Side-chain edits in a minibinder against a Pseudoalteromonas DUF4431 protein

The target is a DUF4431 domain-containing protein from Pseudoalteromonas.

Target sequence: MKYLALVIALVSFDTFSSMPTNGEKVTISGIIVLSEVLVEDKLIKFKTIKLEQKQCFKADGVISDKEQCLGTLQLVTPNTISLSLGQRYSLIGDAFHWHTAHHHTKVLFIVRSAKKL

Starting binder sequence: NEKVRAYKVRATALFEEGQNDFDKMTDKGKERFKEFKKLFEEFEKNVGNPKKAEKLFKEIHKRMIYVFKHGMKQ

In silico complex, binder last:
């Protein structure tokens, strides 16, 4: 049973809290916030979800080699989905690592469906 | 293929971002976004060919960098 205990410890160390960034759908929840950043003296505003607790997201092996843990994700929301500021939602969608200058969080979230809580 | 799936997520995000900001684009920005949409369609047809999909994604990314840097109204 010595090797079984070692395997369990490795598994428990591994992946319970880290979400995929490979196009697999995941569920996150939190409050919709209008976040701001200053870029070259211009104030840029964008919708985010402030998570109830910090969440880790796996490296994708393409653009990011690194797991990222964060509490606030910039949202990419289709025109068909309306998210009210200050309201709590459960979101189903895809997490992805930043790859352009207009991405203001290390991991972003494409919203596929939303349920007001 | 995990690599192509990751490209697809990113391309989809760029598509949604461009649709949301279409009215904020200059005429040149709108033209480049329409070119992106044609490339995105071709990318989706080629997800079964990893090398071609990667090449198409690089073109997609290049077009959308232009749109967001230079094709937006001031």
């Amino acid at each position: 049973m010595k090797y079984l205990a070692l395997v369990i410890a490795l598994v428990s160390f591994d992946t319970f809290s880290s979400m995929p960034t490979n196009g697999e759908k995941v569920t996150i929840s939190g409050i919709i916030v209008l976040s701001e950043v200053l870029v070259e003296d211009k104030l840029i505003k964008f919708k985010t979800i402030k998570l109830e607790q910090k969440q880790c997201f796996k490296a994708d092996g393409v653009i990011s080699d690194k797991e990222q843990c964060l509490g606030t994700l910039q949202l990419v929301t289709p025109n068909t989905i309306s998210l009210s500021l200050g309201q709590r939602y459960s979101l189903i969608g895809d997490a992805f690592h930043w790859h352009t200058a207009h991405h203001h969080t290390k991991v972003l979230f494409i919203v596929r469906s939303a349920k007001k809580l | 293929n995990e690599k192509v799936r990751a490209y697809k997520v990113r391309a989809t995000a760029l598509f949604e971002e461009g649709q949301n900001d279409f009215d904020k684009m200059t005429d040149k920005g709108k033209e480049r976004f329409k070119e992106f949409k044609k490339l995105f369609e071709e990318f989706e047809k080629n997800v079964g060919n990893p090398k071609k999909a990667e090449k198409l994604f690089k073109e997609i990314h290049k077009r959308m960098i232009y749109v967001f840097k230079h094709g937006m109204k001031q």

All structures and effects on binding described here are computed rather than measured.

The first candidate, A6H/A13Y/N20E, sends predicted binding far down. In the starting binder, A6 rests against target V62, A13 sits on target F96 and I110, and N20 hydrogen-bonds to the backbone of target T77. The candidate cannot be placed reliably, perhaps because rings do not fit where the alanines sat. The starting binder remains the parent, the best design so far, on which each candidate is built.

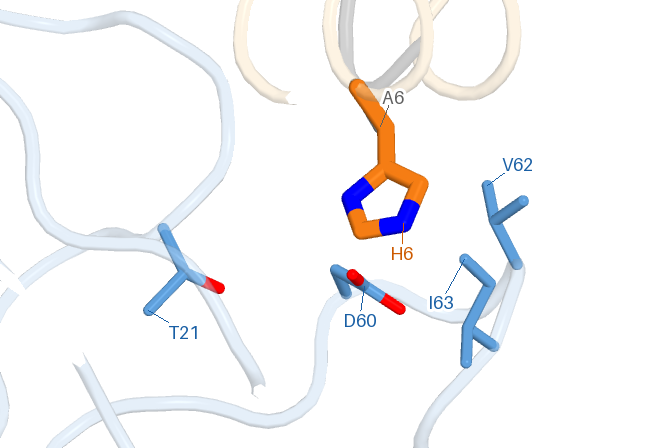
A6H, laid onto the parent's pose near target D60 and V62, with the old side chain gray, the new one orange and target residues blue. Throughout, dashed lines are the polar contacts of just the one model drawn; a bond that most other predictions lack is treated as absent in the text.

R10N/H61T probably makes little difference to modelled binding. Binder position 10 gives up a salt bridge to target D60 but gains contact with target F96 and a hydrogen bond to target H99. Position 61 loses its hydrogen bonds to that histidine, so gains and losses may cancel. Neither edit is kept.

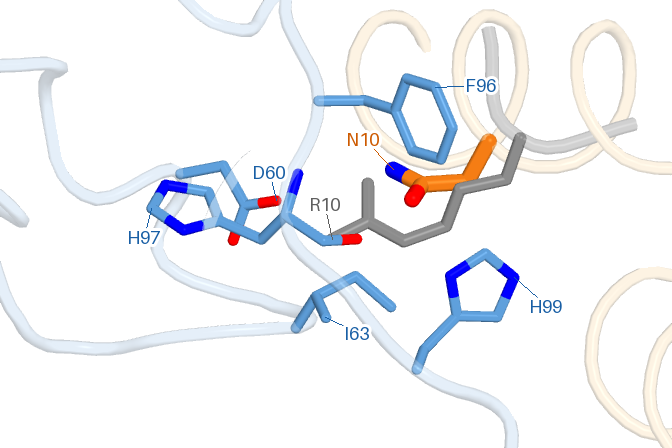
R10N beside target D60, F96 and H99.

R10M/E17R is predicted to weaken binding greatly. No reliable pose emerges, and the parent stays. Binder E17 hydrogen-bonds to target H102 and H103, and a longer, oppositely charged arginine may suit them poorly, though its effect cannot be separated from that of R10M.

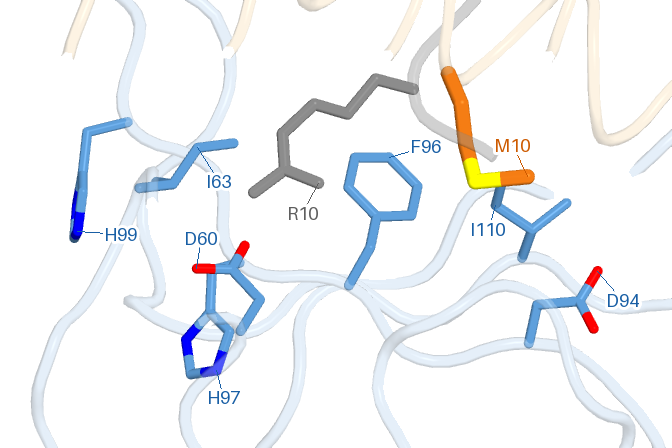
R10M beside target D60, I63 and H99.

What L14M does is leave computed binding about where it was. Both hydrophobic side chains lie against target H99, and a new contact between binder I65 and target T100 brings no clear benefit. Leucine stays.

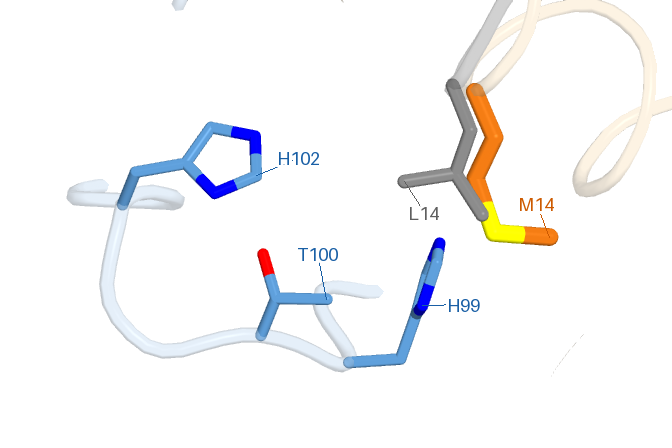
L14M near target H99 and T100.

With E16I, binding rises sharply, according to the model. Old and new side chains both touch target V76 and P78, and binder T12 now reaches target I110. The likely reason is that isoleucine matches this nonpolar patch, whereas glutamate pays a price for shedding water there. This candidate becomes the parent.

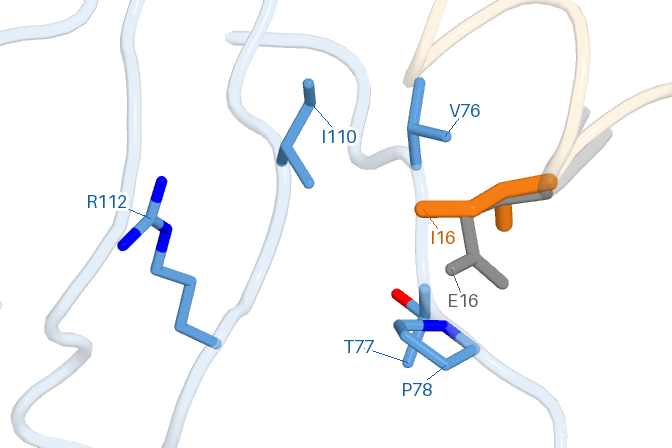
E16I beside target V76, P78 and I110.

Following R10L/V47M, predicted binding is enhanced. Binder position 10 loses salt bridges to target D60 and D65 and a hydrogen bond to the target H97 backbone, while leucine settles among target I63, F96 and H99. Nonpolar packing plausibly outweighs those bonds. Binder position 47, in a loop, has no lasting target contact, but its contribution is not isolated. Both edits are carried forward.

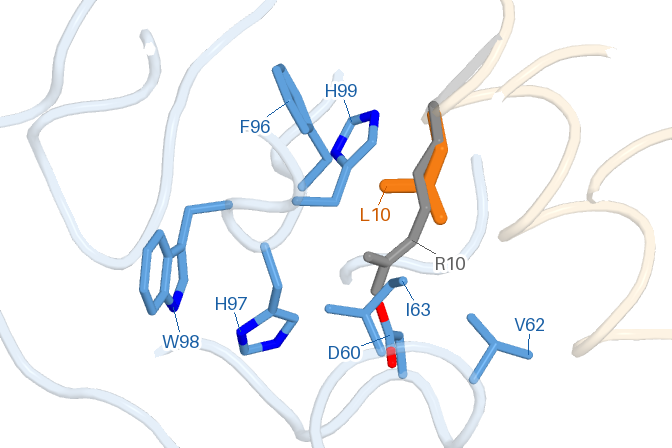
R10L among target D60, I63, F96 and H99.

For K3R/Y7H, computed binding essentially stays put. Binder position 3 trades contact with target V62 for a hydrogen bond to the target G61 backbone, while histidine takes over the tyrosine's place on target V62. The parent is retained.

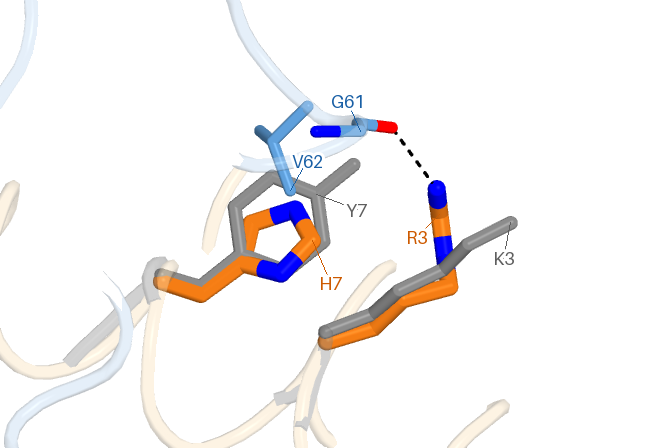
K3R/Y7H beside target G61 and V62.

V9L/N20Q/D23E is expected to impair binding severely. Binder L9 still meets target D94 and F96, and position 23 stays out of regular contact. However, the longer Q20 keeps the hydrogen bond to the target T77 backbone while losing the one to target N79, and binder T12 leaves target I110. Either loss may contribute, and the edits are dropped.

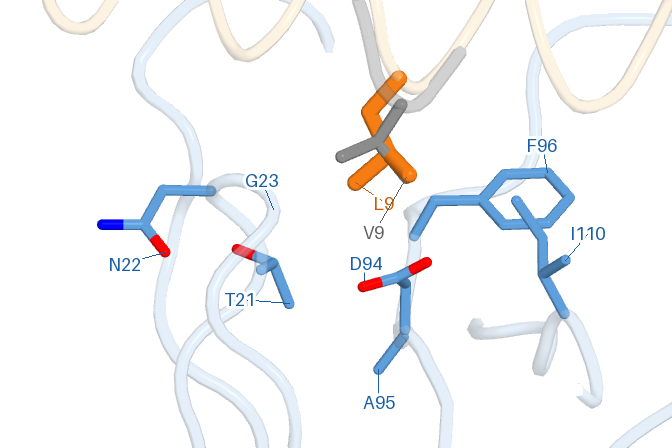
V9L near target D94, F96 and I110.

A13M/E17Y/F68L greatly weakens modelled binding. Binder M13 spreads across target V76, F96, H99 and H103, but positions 17 and 68 both lose target H102, and binder H61 loses its bond to the target H99 backbone. Added bulk may be displacing the binder from this histidine-rich loop. The parent stays.

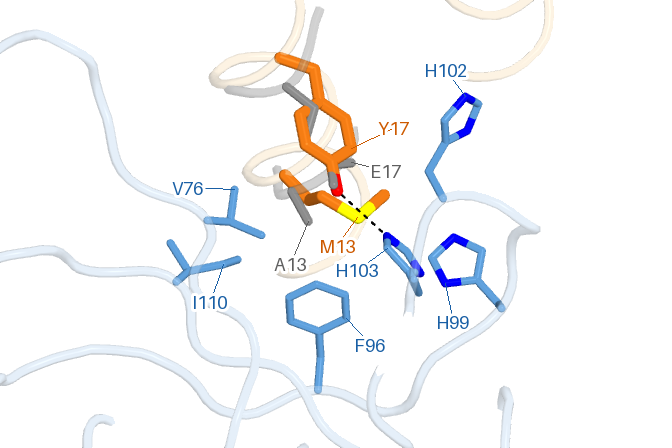
A13M/E17Y among target V76, F96, H102 and H103.

What E2Y/I16Y/N20Y does is sharply reduce predicted binding. Binder Y16 gains a hydrogen bond to target R112, but position 2 loses its bond to target N22, position 20 loses those to the target T77 and N79 backbones, and E17 parts from target H102. The rings seem poor substitutes for the smaller polar groups, and none is kept.

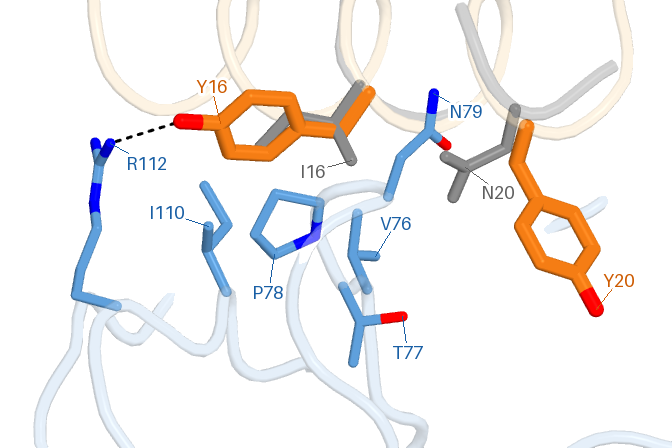
I16Y/N20Y near target V76, T77, N79 and R112.

With L10Y/A13L/E17W, binding drops steeply in the model. The parent's three residues line one face of the first helix, against a target surface that includes V76, F96 and H99. Enlarging them together probably overfills the interface, although there is no dependable pose to confirm this. The candidate is set aside.

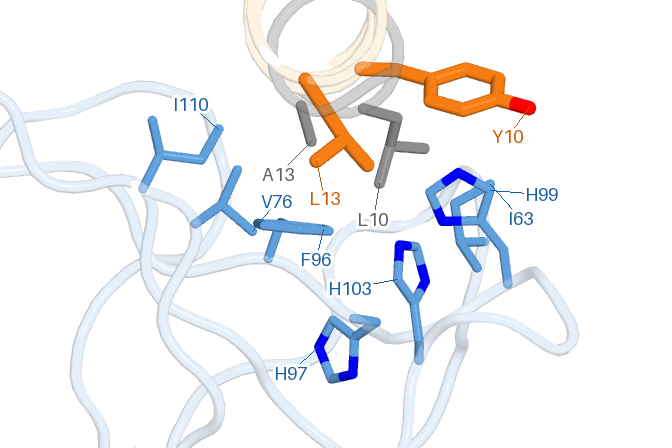
L10Y/A13L near target I63, F96, H99 and I110.

Following F15I/F36I/F68W, computed binding is enhanced. Binder F68 touched only target H102, whereas the broader tryptophan also covers target T100. Binder H61 gains packing against target H99, while E17 loses its contacts with target H102. Tryptophan is a plausible source of the gain, but positions 15 and 36, which lack persistent target contacts, could act through the binder's fold. All three edits enter the parent.

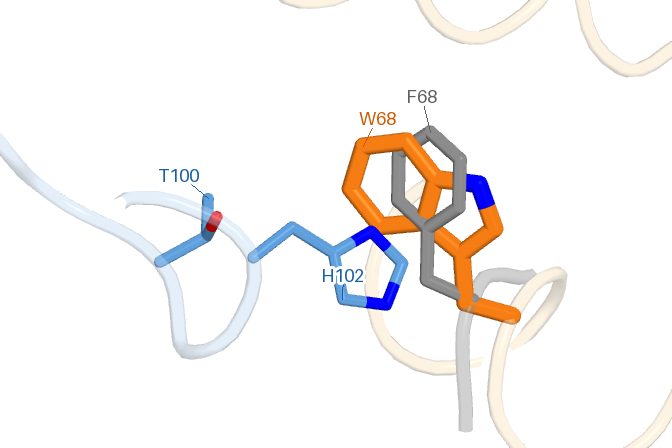
F68W beside target T100 and H102.

For F57Y, predicted binding hardly moves. The phenylalanine only grazes target H99, and tyrosine adds a hydrogen bond to it, which may merely replace one made with water. The edit is not kept.

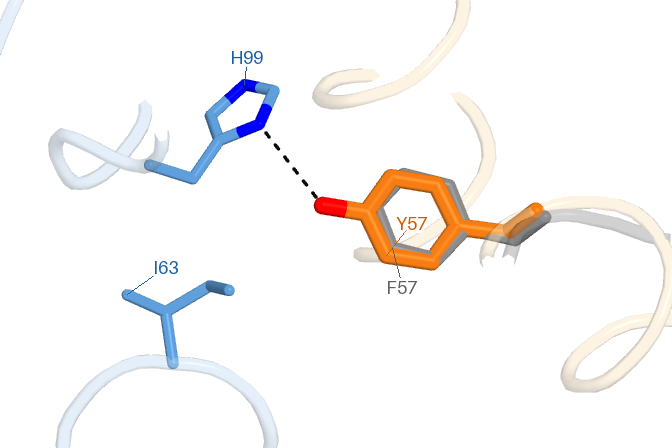
F57Y near target I63 and H99.

A13Y/H61D is expected to impair binding greatly. Binder Y13 hydrogen-bonds to target H103, but E17 loses its own bond there, and binder positions 10, 14 and 61 all lose interactions with target H99. The ring may wedge the surfaces apart, though the aspartate could also be responsible. The parent stands.

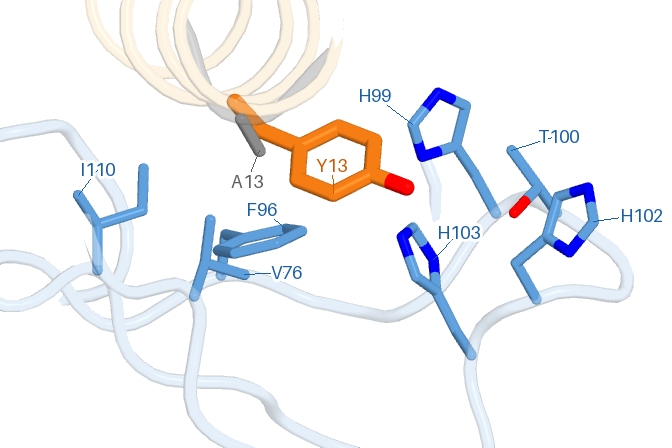
A13Y among target V76, F96, H99 and H103.

A13V weakens modelled binding. Valine keeps alanine's contacts with target F96 and I110 and adds target H99, yet binder V9, T12 and H61 lose packing against target D94, I110 and H99, respectively. This single edit suggests that even modest bulk here lifts other residues off the target. Alanine stays.

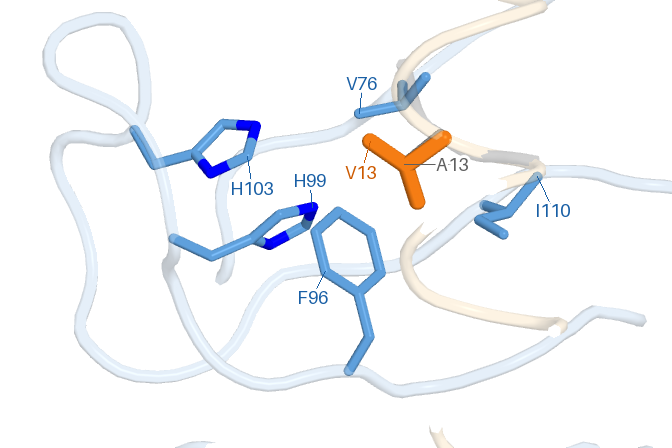
A13V beside target F96, H99 and I110.

What E2D/Y7M/L10H does is reduce predicted binding. The shorter binder D2 loses the hydrogen bond to target N22, while M7 still meets target V62. Binder H10 bonds to target D60 and H99, but burying a polar ring in place of leucine may cost more than those bonds return. The edits are discarded.

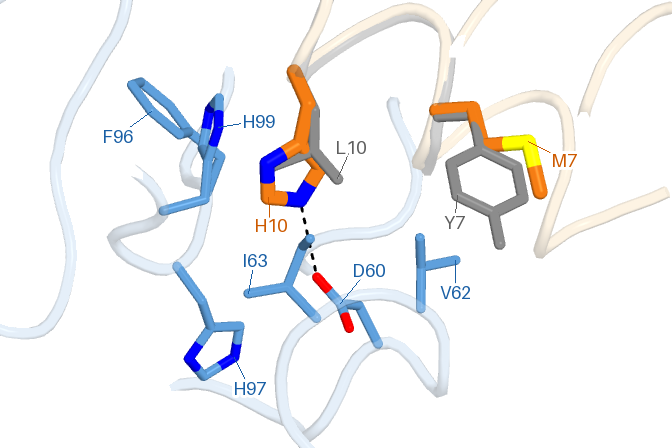
Y7M/L10H near target D60, V62, F96 and H99.

With E2I/Y7F, binding holds roughly steady in the model. Binder F7 keeps the contact with target V62, and I2 only brushes target N22, so both the tyrosine hydroxyl and the glutamate's hydrogen bond appear dispensable. The parent is unchanged.

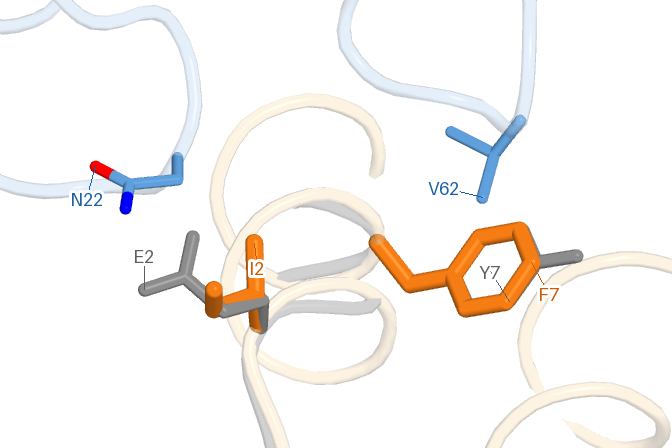
E2I/Y7F beside target N22 and V62.

Following A13L, computed binding is greatly reduced. This edit alone leaves the binder without a reliable pose, supporting the inference that there is little room over target F96 and I110. It could also account for the result of L10Y/A13L/E17W. Alanine is again retained.

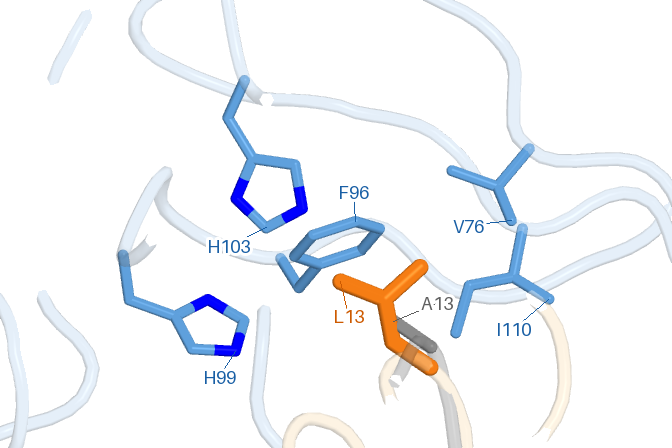
A13L near target V76, F96 and I110.

For V9I/T12V, predicted binding stays about the same. Binder I9 adds target G23 to its contacts with target D94 and F96, and V12 lies on target I110 much as the similarly shaped threonine did. Neither conservative edit is adopted.

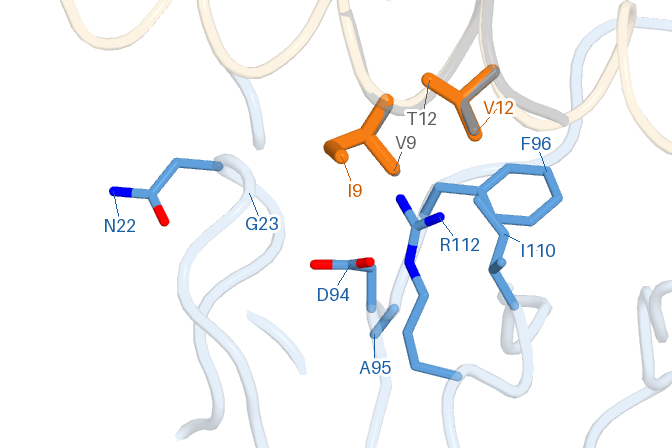
V9I/T12V near target G23, D94, F96 and I110.

The best design overall is the candidate that introduces F15I/F36I/F68W. It carries R10L/F15I/E16I/F36I/V47M/F68W in all and is predicted to bind far better than the starting binder, with a confidently modelled interface.

Final binder sequence: NEKVRAYKVLATALIIEGQNDFDKMTDKGKERFKEIKKLFEEFEKNMGNPKKAEKLFKEIHKRMIYVWKHGMKQ

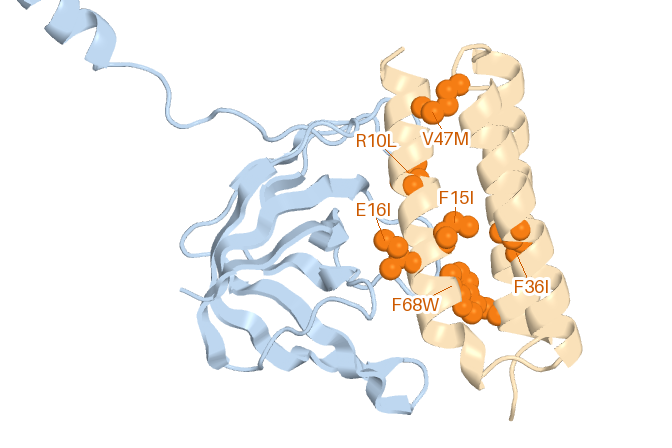
The final complex, with the target pale blue, the binder pale orange and side chains that differ from the start as orange spheres.

The predictions favor a binder whose first helix presents compact nonpolar side chains. The clearest cases are isoleucine at position 16, against target V76 and P78, and alanine at 13, over target F96 and I110. Leucine at 10, among target I63, F96 and H99, and tryptophan at 68 on the third helix, across target T100 and H102, are also favored, although each arrives with other edits.

Around this core, the predictions favor keeping binder E17 for its hydrogen bond to target H103, and N20 for its bonds to the target T77 and N79 backbones, again on the evidence of combined edits. Binder positions 2, 3, 7, 12, 14 and 57 tolerate some change. Extra hydrogen bonds alone promise little, and the main things to avoid are a carboxylate at position 16 and anything larger than alanine at position 13.